# Side-chain replacements in an antibody Fv directed at a TrmB domain protein

A protein surface that mixes acidic, basic and nonpolar groups poses a chemical problem, because a side chain that complements one group may repel or desolvate its neighbor. Such a site, formed by helices and adjoining loops, was examined on a transcription regulator TrmB N-terminal domain-containing protein from Sulfolobaceae. All structures and outcomes were a prediction model's assessment of the interface, and none came from experiment.

Target sequence: MNYEINEKSFLLKRFLIVAYALSEADVDAFLRIVNSAEGKDVDSISSDLGISKSRASLILKKLSDAGLIEKQKSPVNKGGRPKFMYSVNKQELRSKLSRKALEVCQDLQGIVSSI

Starting Fv: VH: QVQLVQSGAEVKKPGASVKVSCKAFGYTFTDYTIHWVRQAPGQGLEWVGWIIADNGVTRYAQKFQGRVTMTRDTSISTAYMELSRLRSDDTAVYYCARAKTKSTTDGFAYWGQGTMVTVSS VL: DIQMTQSPSSVSASVGDRVTIACQASQSIINDLNWYQQRPGKAPQLLIYKASSLQSGVPSRFSGSGSGTDFTLTINSLQPEDFATYYCQQGFSTPGTFGGGTKLEIK

In silico complex, binder last:
Amino acid sequence: MNYEINEKSFLLKRFLIVAYALSEADVDAFLRIVNSAEGKDVDSISSDLGISKSRASLILKKLSDAGLIEKQKSPVNKGGRPKFMYSVNKQELRSKLSRKALEVCQDLQGIVSSI
Amino acid sequence: QVQLVQSGAEVKKPGASVKVSCKAFGYTFTDYTIHWVRQAPGQGLEWVGWIIADNGVTRYAQKFQGRVTMTRDTSISTAYMELSRLRSDDTAVYYCARAKTKSTTDGFAYWGQGTMVTVSS
Amino acid sequence: DIQMTQSPSSVSASVGDRVTIACQASQSIINDLNWYQQRPGKAPQLLIYKASSLQSGVPSRFSGSGSGTDFTLTINSLQPEDFATYYCQQGFSTPGTFGGGTKLEIK
Repeated sequence: MNYEINEKSFLLKRFLIVAYALSEADVDAFLRIVNSAEGKDVDSISSDLGISKSRASLILKKLSDAGLIEKQKSPVNKGGRPKFMYSVNKQELRSKLSRKALEVCQDLQGIVSSI
Repeated sequence: QVQLVQSGAEVKKPGASVKVSCKAFGYTFTDYTIHWVRQAPGQGLEWVGWIIADNGVTRYAQKFQGRVTMTRDTSISTAYMELSRLRSDDTAVYYCARAKTKSTTDGFAYWGQGTMVTVSS
Repeated sequence: DIQMTQSPSSVSASVGDRVTIACQASQSIINDLNWYQQRPGKAPQLLIYKASSLQSGVPSRFSGSGSGTDFTLTINSLQPEDFATYYCQQGFSTPGTFGGGTKLEIK
């Protein structure tokens, strides 16, 4: 048996789940935002994932609170409610994820040493 | 143990409507979205739409917009798809399906047995 | 809508053969590509999700690869039960569109 696992996707997904206590839906939303040039709002995430706006909003809050995405208020015509756009700065994200990976690695080494 | 059980085959005349049911077992119905997919005889799979079981919000494929209505009854864990103004090219097996996870991204792991809808004069 | 182009439309093979089926998306879907097997008269069954992850209960002779726009399903050492129609499907955005299918027949 010789098959190729997509190492980038698989490892990144598992890392995010473990390091940030994310669900698979949280990771799916995050990846949509990372691969979006303009970012995503709650309606786009709700539609992309086929989930309610309230569930999408909870996911976006969780990702924002974890520092994985940035929240920015969009202008709203006619005095309606402000909408939030969620995006990433990829260089800042890479730095943050690299630091987190080192932290997780150090924690695991400590756990393994205590076995 | 997840199971989706659909209503039986239907024969309809052009211009009529059909309503197919999909009863869910073995999971919390309101946690997931139900998709509808059809397959004309000898043809491929075609996505019709989805309904979020929690709140009833729907999305339909553009070609069905205005002719399809998806509903659900959370008290009996059942989703419905109604297609109106039927044409002969609506003859197909209609499946309900649920994704592997609570989002729609990980593929449809659970399928109903299918409901054959035949539209003929 | 994201168009999914699947090739070949049919393939004839023998038990024990290795078969490869291709699927191409009209735009990047990252790795949100799913594969289904459909036996005649039956509902489709999920084989592979997220391009390369095997669904529970799927034999290891099935494998998937690819990312971006180009994806491949490979079946090593075909068994009699593998003669069916195979579909790819993108899970990246609504509507989750399907490829046209590949019918795998006994030679």

Antibody residues are marked HC (heavy chain) or LC (light chain) and numbered sequentially along each chain. Each mutant was built from and compared with the reference, the best design up to that point.

## Tyrosine in place of LC Asp32

LC Asp32, in CDR-L1, formed a salt bridge with target Arg32 but lay near the negative charge of target Asp28. With tyrosine there, predicted affinity rose, and the mutant became the reference.

The tyrosine hydrogen-bonded to both residues and packed against them and target Leu31, while LC Ser67 gained contact with target Ile5. A neutral phenol probably suited this charged pair by engaging both members without repelling either.

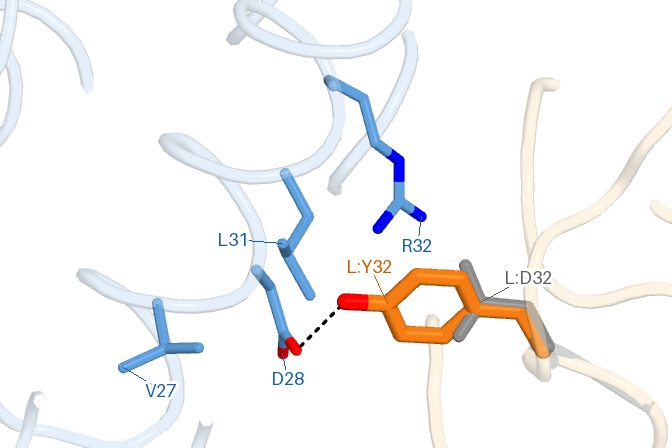
Tyrosine (orange) in place of LC Asp32 (gray), with target Val27, Asp28, Leu31 and Arg32 (blue). Each close-up shows one of several predicted models, with close polar atoms joined by dashes; the discussion ignores those that don't recur across predictions.

## Asparagine in place of LC Tyr32

Asparagine replaced the tyrosine that spanned target Asp28, Leu31 and Arg32. Predicted affinity fell sharply, and tyrosine was kept. The complex could not be modelled reliably, but the result suggested that neutrality was insufficient without the ring's reach and packing surface.

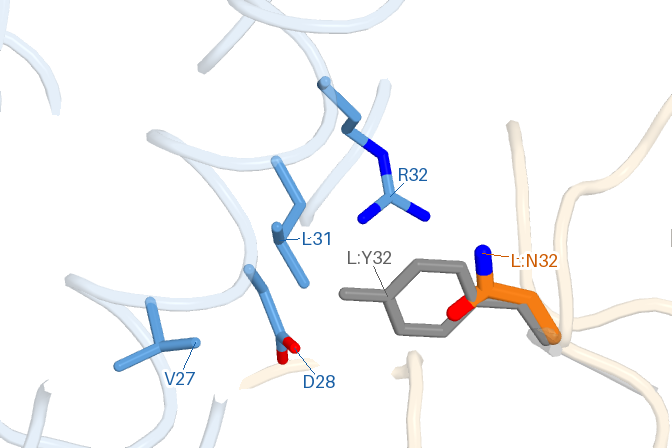
Asparagine in place of LC Tyr32, beside target Val27, Asp28, Leu31 and Arg32.

## Isoleucine in place of LC Phe92

In CDR-L3, LC Phe92 rested against target Arg32 and hydrogen-bonded to it through the backbone. Isoleucine lowered predicted affinity and was discarded. No dependable binding geometry emerged, although a branched aliphatic group may have covered the arginine less well than a flat ring.

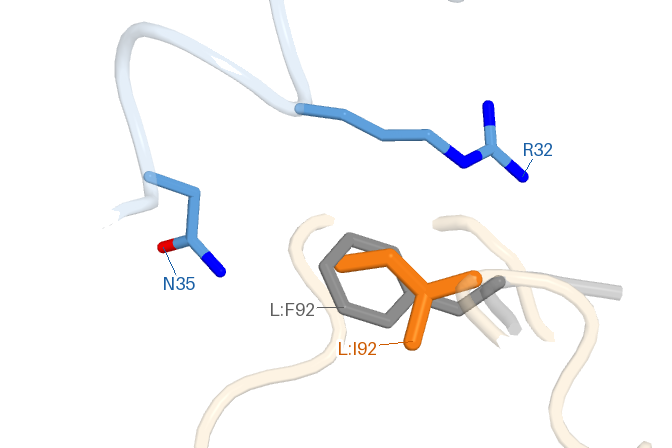
Isoleucine in place of LC Phe92, with target Arg32 and Asn35.

## Arginine in place of HC Lys102

HC Lys102, in CDR-H3, only grazed target Gly50, Ile51 and Arg55. Arginine left predicted affinity essentially unchanged, so lysine stayed. The new side chain lay near the like charge of target Arg55, and LC Ser67 lost contact with target Ile5. Exchanging cations at this peripheral position apparently mattered little.

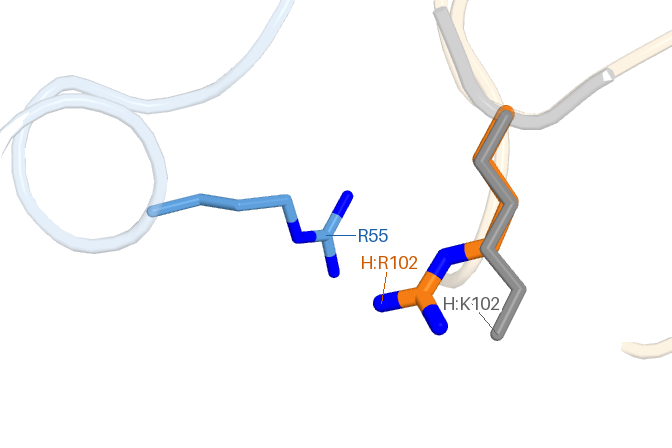
Arginine in place of HC Lys102, near target Arg55.

## Serine in place of LC Ile30

Serine was substituted for LC Ile30, a CDR-L1 residue packed against target Leu31 and Asn35. A large fall in predicted affinity followed, and the reference stood. The mutant's placement was uncertain, but a small polar group presumably could not supply the same nonpolar contact.

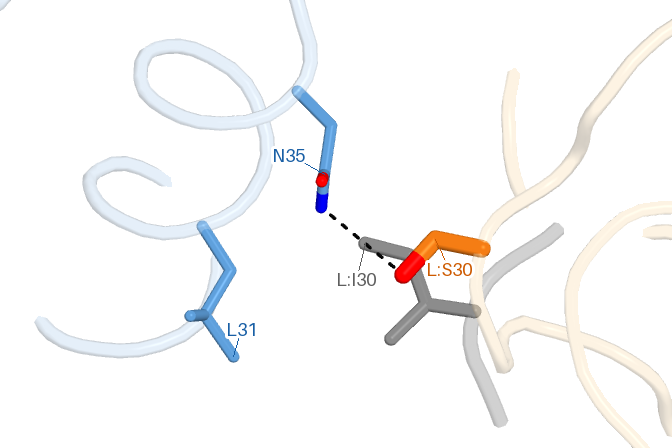
Serine in place of LC Ile30, with target Leu31 and Asn35.

## Aspartate in place of HC Trp50 and arginine in place of LC Lys50

HC Trp50, in CDR-H2, lay against target Ser47 and Gly50. LC Lys50, in CDR-L2, formed a salt bridge with target Asp28 near target Lys13. Predicted affinity fell steeply for the double mutant, and neither replacement was retained.

No trustworthy structure resulted. Exchanging a broad indole for a carboxylate was a plausible cause, but its effect could not be separated from the arginine's.

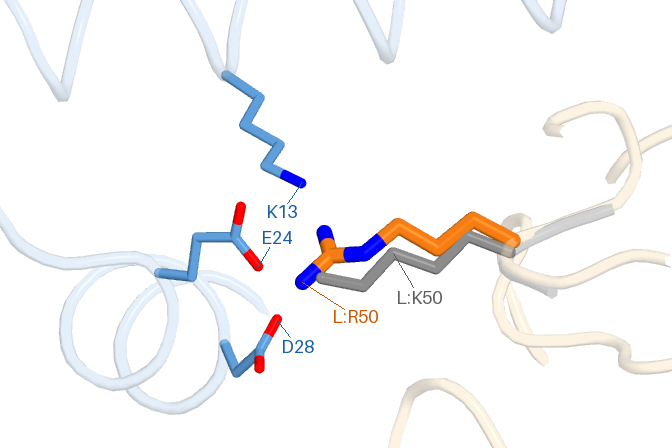
Arginine in place of LC Lys50, overlaid on the reference pose with target Lys13, Glu24 and Asp28.

## Tyrosine in place of LC Phe92

This replacement added a hydroxyl to the ring lying against target Arg32. Predicted affinity rose, making this mutant the reference.

LC Tyr92 preserved the packing and backbone hydrogen bond and added a hydrogen bond to target Asn35. Elsewhere, HC Asp31 gained a salt bridge and a backbone hydrogen bond with target Arg55. Keeping the ring, which isoleucine lacked, while reaching a polar neighbor probably underlay the gain.

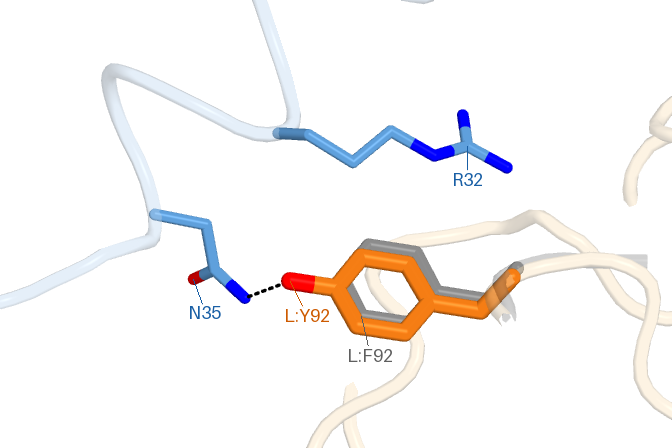
Tyrosine in place of LC Phe92, with target Arg32 and Asn35.

## Glutamate in place of LC Tyr32 and leucine in place of LC Gly91

LC Tyr32 packed against and hydrogen-bonded to target Asp28 and Arg32, and the backbone of LC Gly91 in CDR-L3 bonded to the same arginine. Together the replacements greatly lowered predicted affinity and were dropped.

The binding mode was unresolved. Glutamate may have restored repulsion with target Asp28, and leucine may have crowded the arginine.

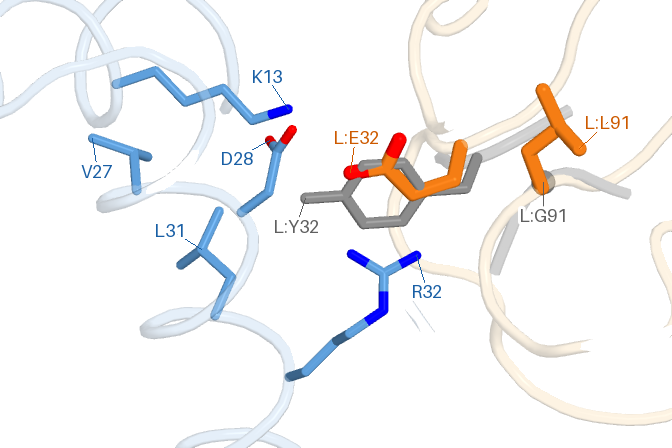
Glutamate in place of LC Tyr32 and leucine in place of LC Gly91, around target Asp28, Leu31 and Arg32.

## Glutamate in place of HC Ser103 and proline in place of HC Thr104

Both original CDR-H3 residues touched target Leu49, and HC Thr104 shared a main-chain hydrogen bond with it. Predicted affinity fell far below that of the reference, which was retained.

The model gave no reliable arrangement. Proline restricts the backbone and lacks an amide hydrogen, so it could have disrupted this pairing, while glutamate could have been repelled by target Asp28.

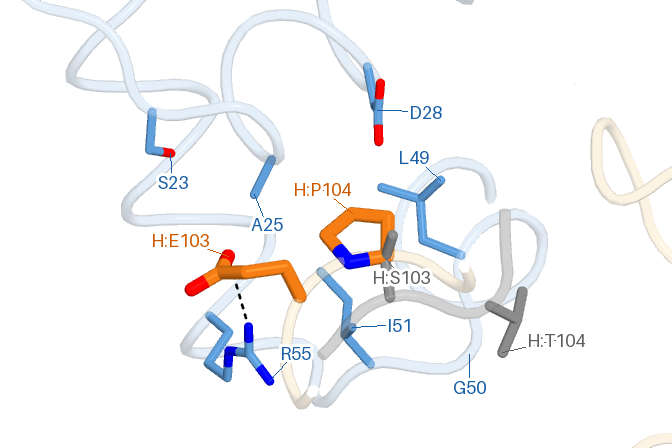
Glutamate in place of HC Ser103 and proline in place of HC Thr104, near target Ala25, Asp28, Leu49 and Gly50.

## Threonine in place of HC Asn55 and glutamate in place of HC Thr105

HC Asn55, in CDR-H2, scarcely reached target Ser52. HC Thr105, in CDR-H3, hydrogen-bonded to target Asp28 and packed against it and Arg32. The pair caused a steep fall in predicted affinity and was not adopted.

The new contacts could not be established. A carboxylate beside target Asp28 seemed the likelier liability, although neither replacement was tested alone.

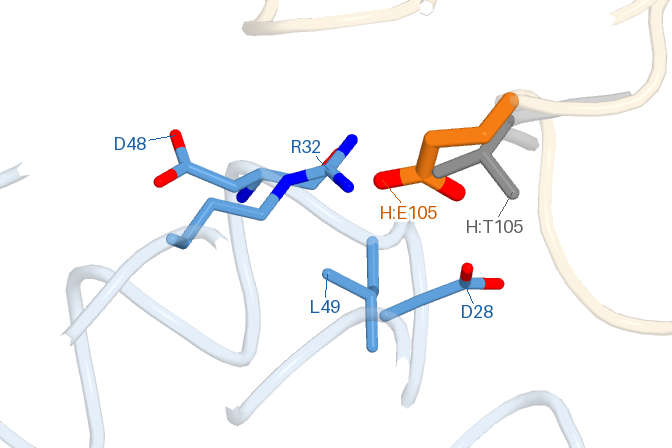
Glutamate in place of HC Thr105, overlaid on the reference pose with target Asp28, Arg32, Asp48 and Leu49.

## Methionine in place of HC Ile52 and tyrosine in place of LC Asn31

HC Ile52, in CDR-H2, contacted the target loop at Gly50 and Ile51, whereas LC Asn31, in CDR-L1, merely brushed target Asn6 and Ser9. Predicted affinity rose, and both replacements entered the reference.

Methionine extended the contact to target Ser52, and tyrosine packed against target Ser9 and Leu31. LC Lys50 also met target Phe10, while HC Asp31 lost its bonds to target Arg55. Broader packing by either new residue, or both, may have been responsible.

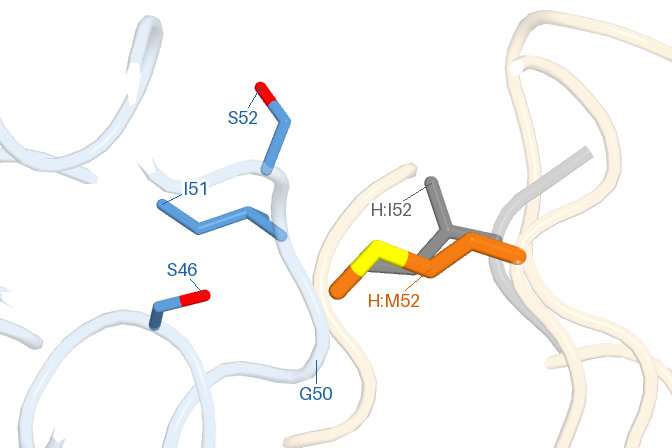
Methionine in place of HC Ile52, with target Ser46, Gly50, Ile51 and Ser52.

## Methionine in place of LC Tyr31 and glutamine in place of LC Tyr32

The adjacent tyrosines together covered target Ser9, Asp28, Leu31 and Arg32. When both were replaced, predicted affinity fell sharply, so both were kept. No credible complex was obtained. Flexible side chains probably substituted poorly for the rings, consistent with the earlier results at LC position 32.

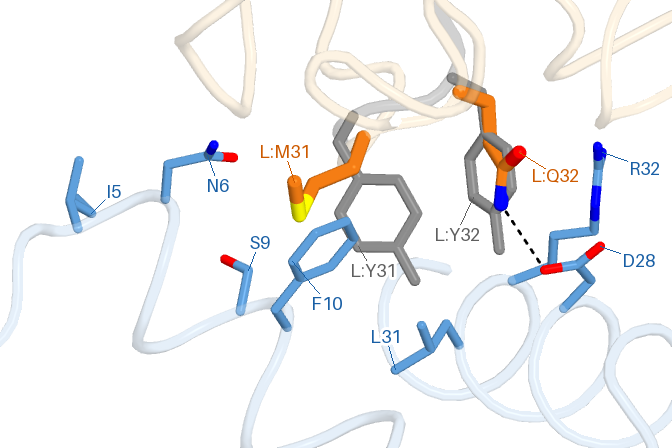
Methionine in place of LC Tyr31 and glutamine in place of LC Tyr32, facing target Ser9, Phe10, Asp28, Leu31 and Arg32.

## Histidine in place of LC Lys50

LC Lys50 now touched target Phe10 and formed salt bridges with target Glu24 and Asp28, still close to target Lys13. Predicted affinity held about level with histidine, and the reference was unchanged.

Histidine kept only the Phe10 contact. HC Trp50, LC Ser28 and LC Tyr31 gained contacts with target Ser47, Asn35 and Phe10, respectively, while HC Thr104 lost packing against target Leu49. The added contacts and relief of repulsion may have offset the lost salt bridges.

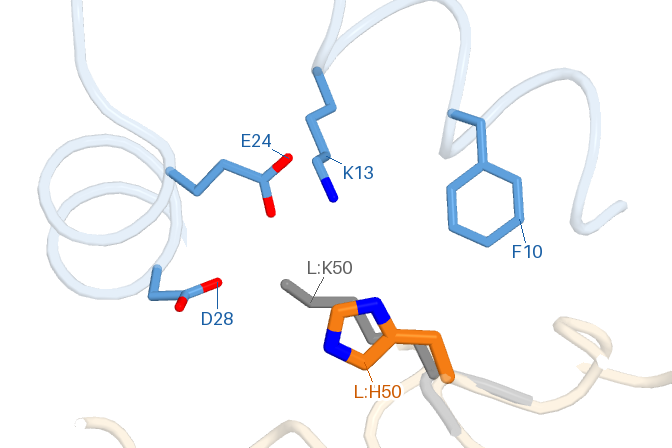
Histidine in place of LC Lys50, among target Phe10, Lys13, Glu24 and Asp28.

## Isoleucine in place of HC Ser103 and histidine in place of LC Lys50

Histidine again replaced the salt-bridging lysine, this time with isoleucine in place of HC Ser103, which touched target Leu49. There was no appreciable change in predicted affinity, and neither was carried forward.

Isoleucine reached target Ala25 as well as Leu49, and histidine behaved as before. HC Thr104 lost a hydrogen bond to the target Leu49 backbone, possibly cancelling the extra packing.

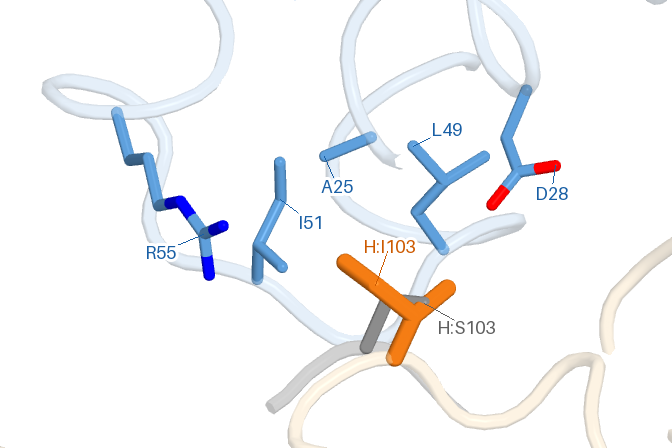
Isoleucine in place of HC Ser103, near target Ala25, Asp28, Leu49 and Ile51.

## Isoleucine in place of HC Ser103 and phenylalanine in place of HC Thr105

HC Ser103 lay against target Leu49, while HC Thr105 by now made only glancing contact with target Asp28, Arg32 and Leu49. This combination raised predicted affinity and became the reference.

Isoleucine again packed against target Ala25 and Leu49, but phenylalanine only skimmed target Asp48. LC Ser28 gained hydrogen bonds to target Asn35 and HC Trp50 met target Ser47, whereas HC Thr33 and HC Thr104 lost hydrogen bonds to the target backbone. Because isoleucine had brought no gain alongside histidine, phenylalanine or the combination probably mattered, but the contacts did not explain how.

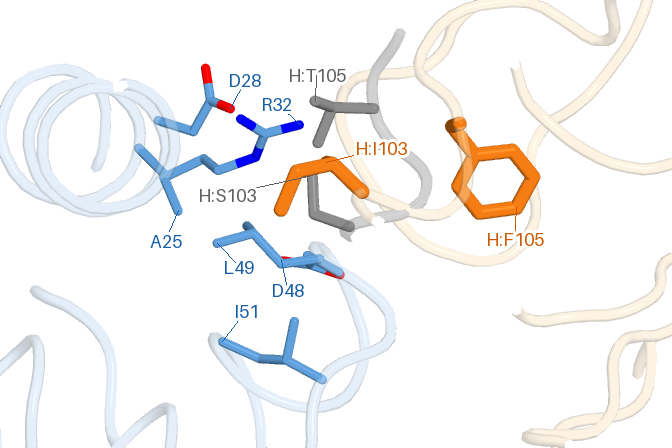
Isoleucine in place of HC Ser103 and phenylalanine in place of HC Thr105, with target Ala25, Asp28, Arg32, Asp48 and Leu49.

## The resulting design and the preferences of the site

The best design carried HC Met52, Ile103 and Phe105 with LC Tyr31, Tyr32 and Tyr92. Its predicted affinity was far above that of the starting Fv, and its interface was modelled with confidence.

Final Fv: VH: QVQLVQSGAEVKKPGASVKVSCKAFGYTFTDYTIHWVRQAPGQGLEWVGWIMADNGVTRYAQKFQGRVTMTRDTSISTAYMELSRLRSDDTAVYYCARAKTKITFDGFAYWGQGTMVTVSS VL: DIQMTQSPSSVSASVGDRVTIACQASQSIIYYLNWYQQRPGKAPQLLIYKASSLQSGVPSRFSGSGSGTDFTLTINSLQPEDFATYYCQQGYSTPGTFGGGTKLEIK

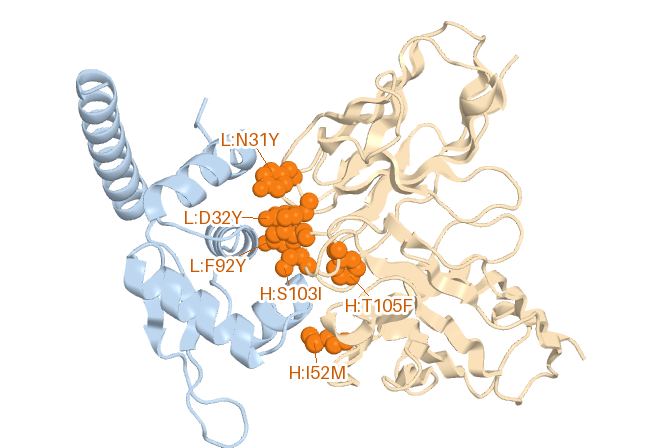
The whole complex, with the target in pale blue, the Fv in pale orange and side chains differing from the start as orange spheres.

The predictions favored neutral, bulky side chains against the target helix bearing Asp28, Leu31, Arg32 and Asn35. The evidence was clearest for tyrosines at LC 32 and 92, which combined ring packing with hydrogen bonds, and for nonpolar bulk at LC 30. Paired replacements gave less direct support to LC Gly91 and Tyr31, to HC Trp50 and Met52 over the target loop around Gly50, and to hydrophobic residues at HC 103 and 105, flanking the main-chain bond between HC Thr104 and target Leu49. HC 102 tolerated arginine, and LC 50 tolerated histidine despite losing its salt bridges.

The predictions disfavored removing the rings at LC 32 and 92 or placing a small polar residue at LC 30. Predicted affinity also fell sharply in every mutant that introduced a carboxylate, although each carried a second replacement, such as proline at HC 104 or leucine at LC 91, that may have contributed.